The chemical problem at this site is how to grip a surface that is part loop and part helix, with a proline and several aromatic side chains set among acidic ones. A binder has to cover the greasy parts without stranding a charge or leaving a backbone group short of a hydrogen-bond partner. The target is a bacteriophage protein from Yersinia, possibly just one domain of it, and the binder is a 126-residue nanobody.

Target sequence: MLDNPLIILIRTSLLAGLKSRGYEDVNVWQSYQPTQQGTSSEKTLYIHKITNGNHGFAGNQEIYDEQNEVIKRITTEILTPTYQVSSTVVYDENEPFAMTAGDLVYLALSVMQSTEFQNLLLAQDVNIFRAGSIKNITVPSDKSGHEDRPTFDIQITHKNIYTTEVPVVKSVHHRTSRI

Starting nanobody: QVQLVESGGGLVQAGGSLRLSCAASGRTSDILSMGWFRQAPGKEREIVGAISFTGDRTYYADSVRGRVTISRDYAQNTVYLQMNSLKPEDTAVYYCAARSLSNTSKSSVEESIDYWGQGTQVTVSS

The two are predicted to dock like this:
């Protein structure tokens, strides 16, 4: 599976799990780009790839295409990327029982460890290999003090399948023709 | 589906200390945040403080800030309210409160509470 479809699958599966638990007002983004400071969203999860992993080739399969007289080589790669998930939640003293950034990232980890989430990924032949522990990171903000940025890592296993065409080697026989 | 049971209330002299406990039972996996409210006779119920599910944030009302501490024990599914330097104004029924993971309300603080205890009386004598 290519990078864009994979992250979309992860994002939509996470959103579905959050929705099934009553959380529809959570944003899930691929990036922490500066536009994050301008967002008015109260609850945001961020997902981005931090490593590319590769388990080598799973194998090759060749199929003869009679119509076009070519051999098609199907190559399967097993990939093990690691993604980092983090959260931000804007704190409001008027909502002391509201979800915090720590709560949100814990909820995301719980969703990603659920049977429902894993089945959504497995339907696309994607598996969770490993989920890391939550790390609490406090970062300075510009003018409002420190902002908590709790984070965990998750390692995914999936396949990248591609096809190449290999010319068919044709023998040229010199025959005594005659005639 | 969640039951909250308070304990630790009673009579104490002004300047004294008291520790309230709130034991949660039932579907405790549904609990997001927990906290304490109090209601003095003839007054509206008011928040005392709150603690997030992960414990990364605590909140205390201005009337008690510096005199109370909220903590939780995950193994016992219990939230504690340690109250020090008690004043007669602290006399009230104290209620344990919990918000469900599925509650996305943005209304008043009290409307965001899904589970309430039955309350425990705290009386602070002069």
């Amino acid at each position: 599976m290519l990078d864009n479809p994979l992250i979309i699958l992860i994002r939509t599966s996470l959103l579905a799990g959050l929705k099934s638990r009553g959380y529809e007002d959570v944003n899930v983004w691929q990036s922490y780009q500066p536009t994050q400071q301008g967002t008015s969203s109260e609850k945001t999860l961020y997902i981005h790839k931090i490593t590319n992993g590769n388990h080598g080739f799973a194998g090759n399969q060749e199929i003869y295409d009679e119509q076009n007289e070519v051999i098609k080589r199907i190559t399967t790669e097993i990939l093990t990327p690691t993604y980092q998930v983090s959260s931000t939640v804007v704190y409001d003293e008027n909502e002391p029982f509201a979800m915090t950034a720590g709560d949100l990232v814990y909820l995301a980890l719980s969703v990603m460890q659920s049977t429902e989430f894993q089945n959504l990924l497995l339907a696309q032949d994607v598996n969770i290999f490993r989920a890391g522990s939550i790390k609490n990171i406090t970062v300075p903000s510009d003018k409002s003090g420190h902002e908590d940025r709790p984070t965990f890592d998750i390692q995914i296993t999936h396949k990248n399948i591609y096809t190449t065409e290999v010319p068919v080697v044709k023998s040229v026989h010199h025959r005594t023709s005659r005639i | 589906q969640v039951q909250l049971v308070e304990s630790g209330g009673g009579l104490v002299q002004a300047g004294g200390s008291l520790r309230l406990s709130c034991a949660a039972s039932g579907r405790t996996s549904d609990i997001l945040s927990m906290g304490w409210f109090r209601q003095a006779p003839g007054k509206e119920r008011e928040i005392v403080g709150a603690i997030s599910f992960t414990g990364d944030r605590t909140y205390y009302a201005d009337s008690v800030r510096g005199r109370v501490t909220i903590s939780r024990d995950y193994a016992q599914n219990t939230v504690y309210l340690q109250m020090n330097s008690l004043k007669p104004e602290d006399t009230a029924v104290y209620y344990c409160a919990a918000r469900s993971l599925s509650n996305t309300s943005k209304s008043s603080v009290e409307e965001s509470i899904d589970y309430w205890g039955q309350g425990t009386q705290v009386t602070v004598s002069s």

All the structures and binding outcomes here are computational estimates, and none has been measured. Numbering runs sequentially along each chain and follows no antibody scheme. Each candidate makes one change to the current lead, which at first is the starting nanobody.

The first candidate is S33T in CDR1. The binder's S33 lies against target F97 and hydrogen-bonds to that residue's backbone. With S33T, predicted binding drops steeply. No reliable bound arrangement emerges, so there are no new contacts to inspect. Threonine keeps the hydroxyl but adds a methyl on the beta carbon, and I infer that there is too little room for it while the hydroxyl points at the backbone.

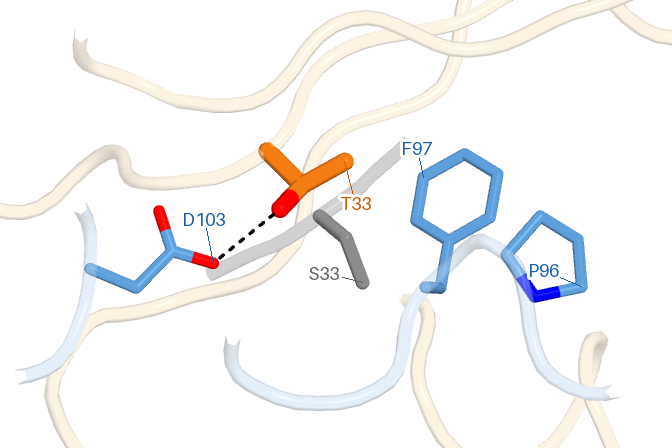
S33T is shown near target P96, F97 and D103, with the old side chain in gray, the new one in orange and target residues in blue. Here and below, any dashes link polar atoms that lie close in one sampled model; the description keeps to bonds found in a majority of the models.

Next is S52I in CDR2, where the serine rests against target T100. The S52I variant is predicted to be far less able to bind, and the complex cannot be modelled with confidence. Isoleucine is bulkier, branched and without a hydroxyl, so it probably crowds a spot where the two chains sit close.

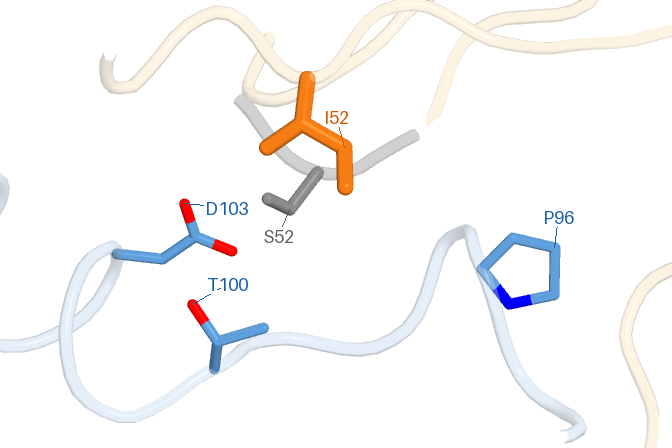
S52I is shown with target P96, T100 and D103.

L101E changes a CDR3 leucine whose backbone hydrogen-bonds to target Y23. The thing to know about L101E is that it weakens the predicted interaction. The glutamate does hydrogen-bond to Y23 and lie against it, but that evidently isn't enough. A carboxylate is costly to pull out of water, and target M99 nearby is probably a better neighbour for leucine.

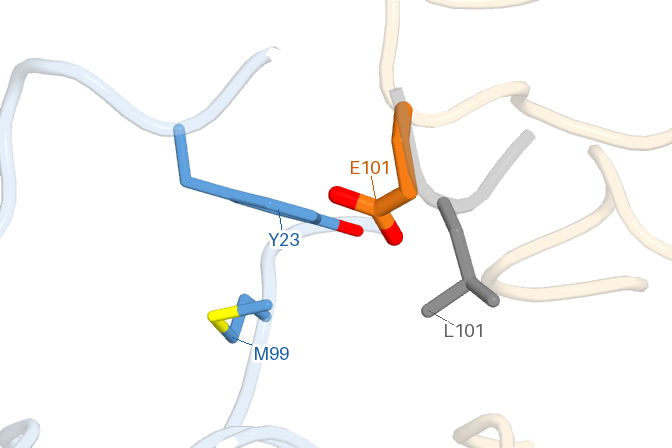
L101E is shown beside target Y23 and M99.

S105A alters a CDR3 serine that has no consistent contact with the target. If S105A is introduced, binding is expected to stay about the same. The alanine makes no lasting contact either, which suggests the hydroxyl contributes little. The lead keeps its serine.

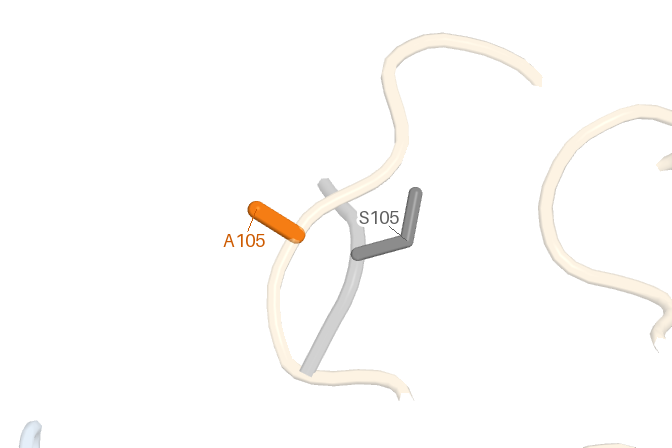
S105A is shown with no target residue close enough to be drawn.

V109E replaces a CDR3 valine that sits against target P96 and F97. My guess from the modelling is that V109E weakens binding. The glutamate holds no stable contact with the target. Proline and phenylalanine rings offer a carboxylate little in return for shedding water, so the likely cost is the loss of a well-fitted nonpolar contact.

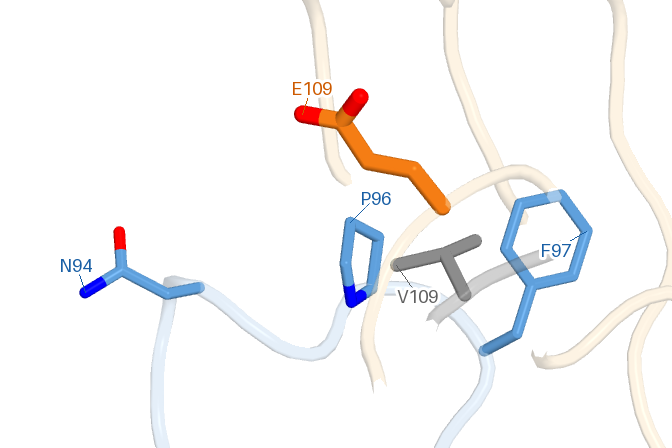
V109E is shown near target N94, P96 and F97.

T54F is a CDR2 change. The threonine touches target G102 and Y106 on a helix, and it hydrogen-bonds to target D103 through both its backbone and its side chain. Given T54F, computed binding falls. The phenylalanine keeps the backbone bond and the contacts with G102 and Y106, and even reaches target I134, but the side-chain bond to D103 is gone. That hydroxyl seems to be worth more than the extra nonpolar surface.

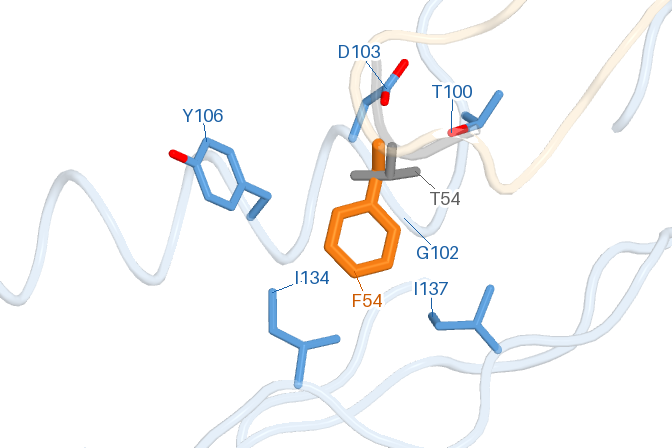
T54F is shown among target T100, G102, D103, Y106, I134 and I137.

R99G removes a CDR3 side chain that lies against target F97. This variant is predicted to leave the binder much less able to bind, and it yields no trustworthy docked structure. Arginine can cover an aromatic ring with its long chain and flat guanidinium group. Glycine gives up that cover and may also loosen CDR3, and I can't separate the two effects.

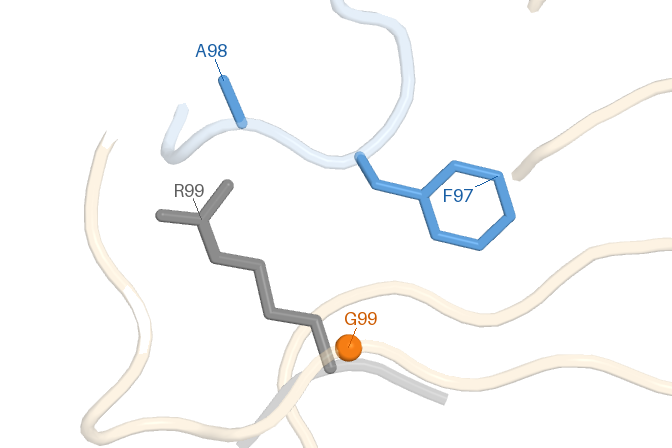
R99G is shown next to target F97 and A98.

S52Y returns to the binder serine that touches target T100. In the prediction, S52Y severely weakens the interaction. Again no convincing complex forms. Tyrosine has a hydroxyl, but at the far end of a large ring, where it cannot stand in for serine's. As with isoleucine, size is the likely trouble.

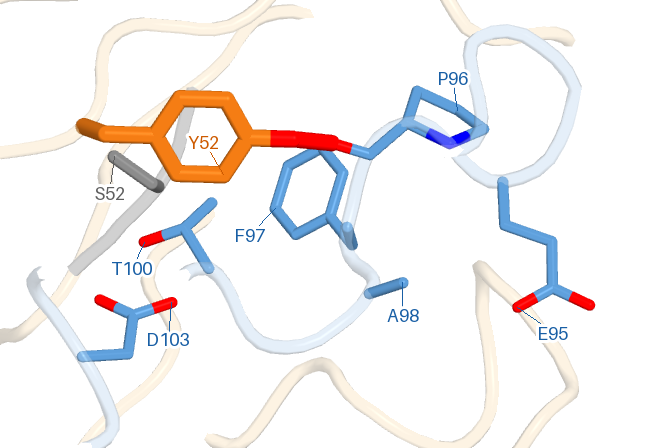
S52Y is shown with target E95, P96, F97, A98, T100 and D103.

S52L puts leucine in place of that same serine against target T100. If S52L goes in, binding is expected to weaken sharply. The binder's placement is once more uncertain. Leucine isn't branched at the beta carbon, so isoleucine's particular shape cannot be the whole explanation. All three replacements are much larger than serine, which points to a shortage of space, though the lost short-range hydroxyl may matter too.

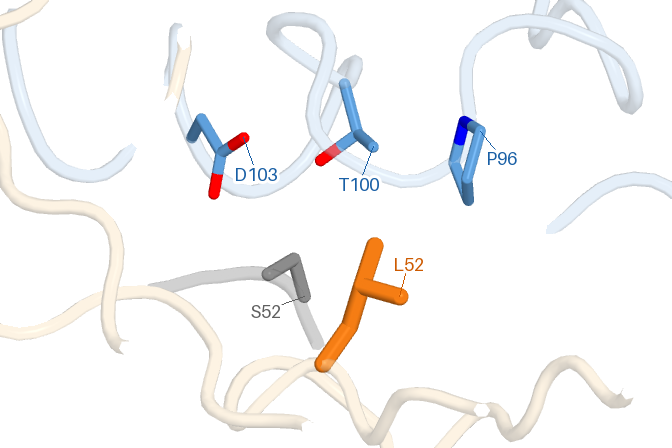
S52L is shown with target P96, T100 and D103.

S33W swaps the CDR1 serine that touches target F97 and bonds to its backbone for a tryptophan. Going by the computation, my guess is that S33W greatly weakens binding. There is no dependable model of the bound state. An indole beside a phenylalanine sounds attractive, but a spot that apparently cannot take threonine's methyl is unlikely to take a double ring, and the hydroxyl is lost as well.

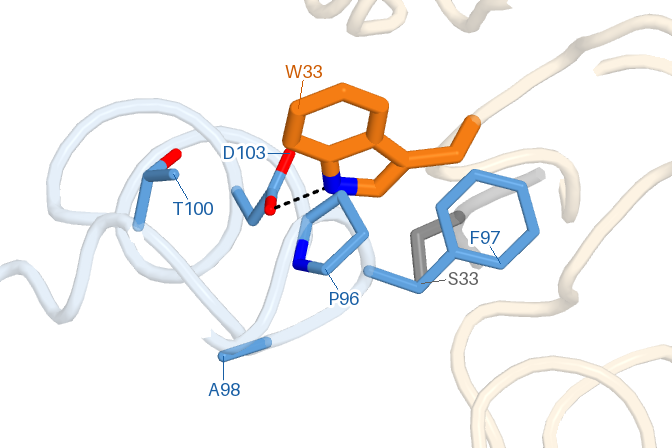
S33W is shown among target P96, F97, A98, T100 and D103.

V109F tries an aromatic ring in place of the binder valine against target P96 and F97. Predicted binding with V109F drops a long way. The ring touches target N94 and P96 but no longer F97, and a new hydrogen bond from binder R99 to the F97 backbone doesn't make up for it. Taken with the glutamate result, this suggests that position 109 needs a side chain that is compact as well as nonpolar.

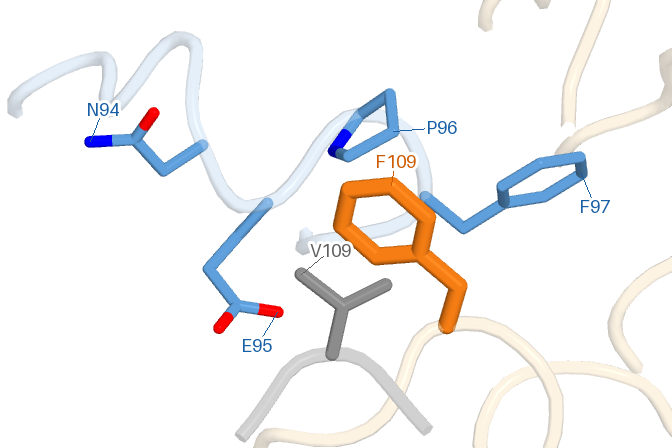
V109F is shown near target N94, E95, P96 and F97.

S102R changes a CDR3 serine that only grazes target R21, G22 and Y23. The S102R variant is predicted to be better able to bind, and it becomes the current lead. The arginine itself only brushes R21 and G22 in this model, so the contacts don't explain the gain. A long side chain at the rim might reach backbone carbonyls that serine cannot, but that is conjecture.

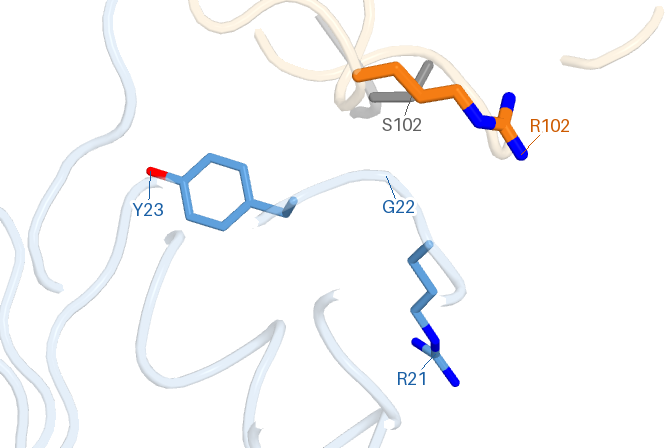
S102R is shown beside target R21, G22 and Y23.

F53W is made on the lead that now carries S102R. In CDR2, the phenylalanine leans on target Y106 while its backbone hydrogen-bonds to target D103. The thing to know about F53W is that it leaves the predicted interaction essentially alone. The tryptophan keeps both contacts and spreads onto target D103 and L107, and binder R57 gains a salt bridge to target D148. There seems to be room for a larger ring, but the added contacts bring no clear benefit, and the lead keeps F53.

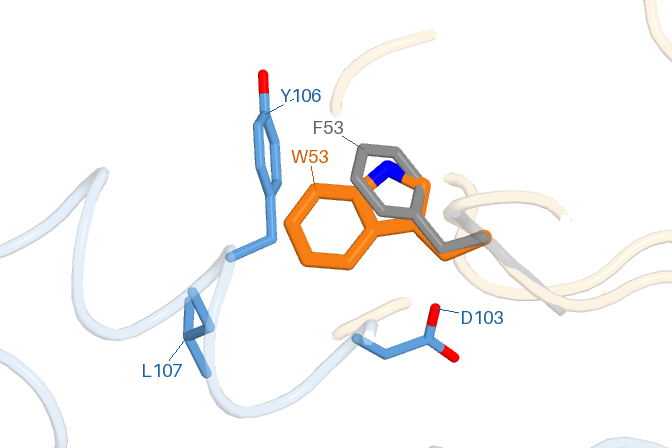
F53W is shown against target D103, Y106 and L107.

I31P alters a CDR1 isoleucine with no persistent target contact. If I31P is introduced, binding is expected to improve, so it joins S102R in the current lead. The proline only skims target Y23 and L107, and the larger shifts are elsewhere. Binder L32 lets go of target M99 and D103, binder L101 takes up both, and binder A97 now meets target F97. Proline restricts the backbone, so it plausibly reshapes CDR1 in a way that lets CDR3 settle closer to the target.

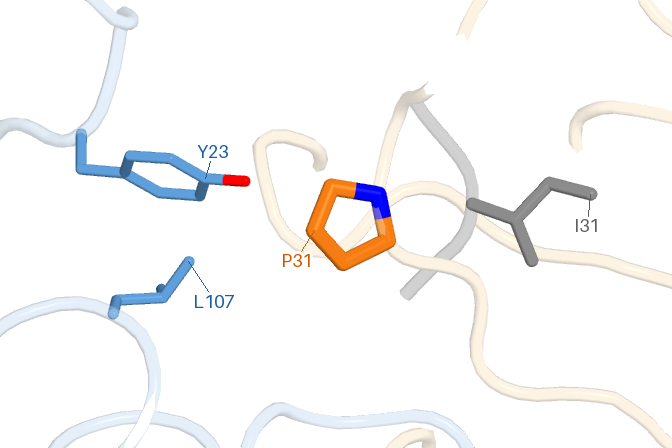
I31P is shown near target Y23 and L107.

T58I, on the lead with both I31P and S102R, changes a CDR2 threonine that has only a glancing contact with target Y91. My reading of the prediction is that T58I leaves binding about unchanged. The isoleucine lightly touches target Y91, P140 and D142. Binder Y59 gains a contact with target E93, while binder R102 loses one it has in the current lead with target R21. Position 58 is probably too peripheral for a greasier side chain to pay off, and the change isn't kept.

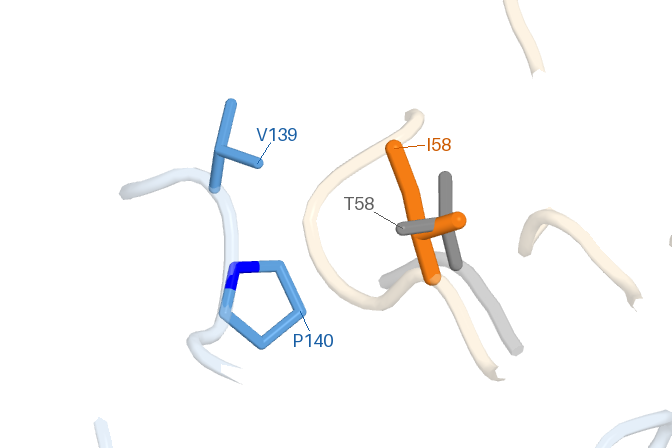
T58I is shown near target V139 and P140.

R57H replaces a CDR2 arginine that lies against target Y91 and T100. Given R57H, computed binding stays level. The histidine touches the same residues, and binder Y59 again picks up target E93. Apparently either side chain can cover this patch, and a full positive charge isn't essential. The lead keeps R57.

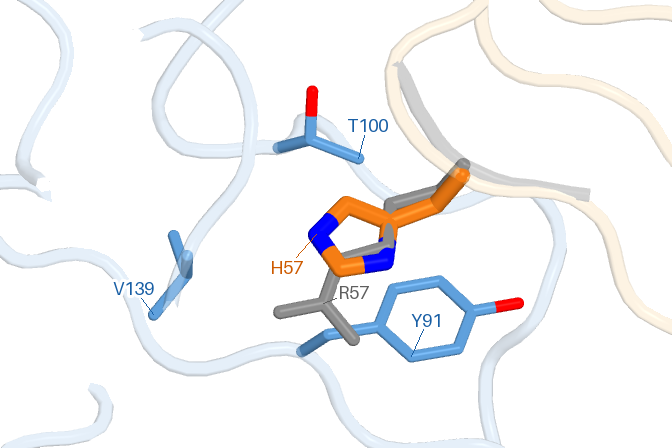
R57H is shown with target Y91, T100 and V139.

The best design overall is the starting nanobody with I31P and S102R. It is predicted to bind far better than the start, and its interface is modelled with confidence. In that model, binder R102 lies against target R21 and Y23 and hydrogen-bonds to the R21 backbone, which may explain its benefit, although these firmer contacts are not evident with S102R alone.

Final sequence: QVQLVESGGGLVQAGGSLRLSCAASGRTSDPLSMGWFRQAPGKEREIVGAISFTGDRTYYADSVRGRVTISRDYAQNTVYLQMNSLKPEDTAVYYCAARSLRNTSKSSVEESIDYWGQGTQVTVSS

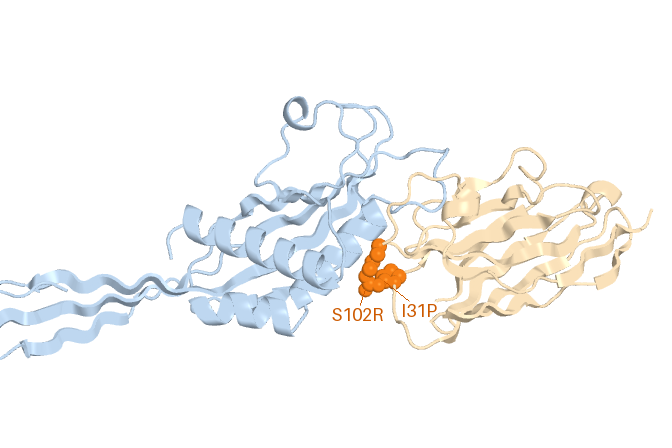
The whole final complex is shown with the target in pale blue, the binder in pale orange and the changed side chains, P31 and R102, as orange spheres.

What the predictions favor is, above all, a snug pocket for target P96 and F97. The binder builds it from S33, A50, A97, R99, V109 and I113, together with framework F37 and I47, and Y59 adds cover on P96. Of the positions tested there, they favor serine at 33 for the bond to the F97 backbone, arginine's long side chain at 99 and a compact hydrophobe at 109. Around target T100 and the helix that follows, they favor serine at binder position 52, a hydroxyl at 54 for target D103 and an aromatic ring at 53 for target Y106, with binder D56 supplying further hydrogen bonds. Toward target R21, Y23 and M99, they favor leucine at binder position 101 and arginine at 102, supported by proline at 31. Binder positions 57, 58 and 105 tolerate the changes tried.

The things to avoid, on these predictions, are extra bulk at binder positions 33, 52 and 109, glutamate at 101 or 109, glycine at 99, and trading the hydroxyl at 54 for a ring.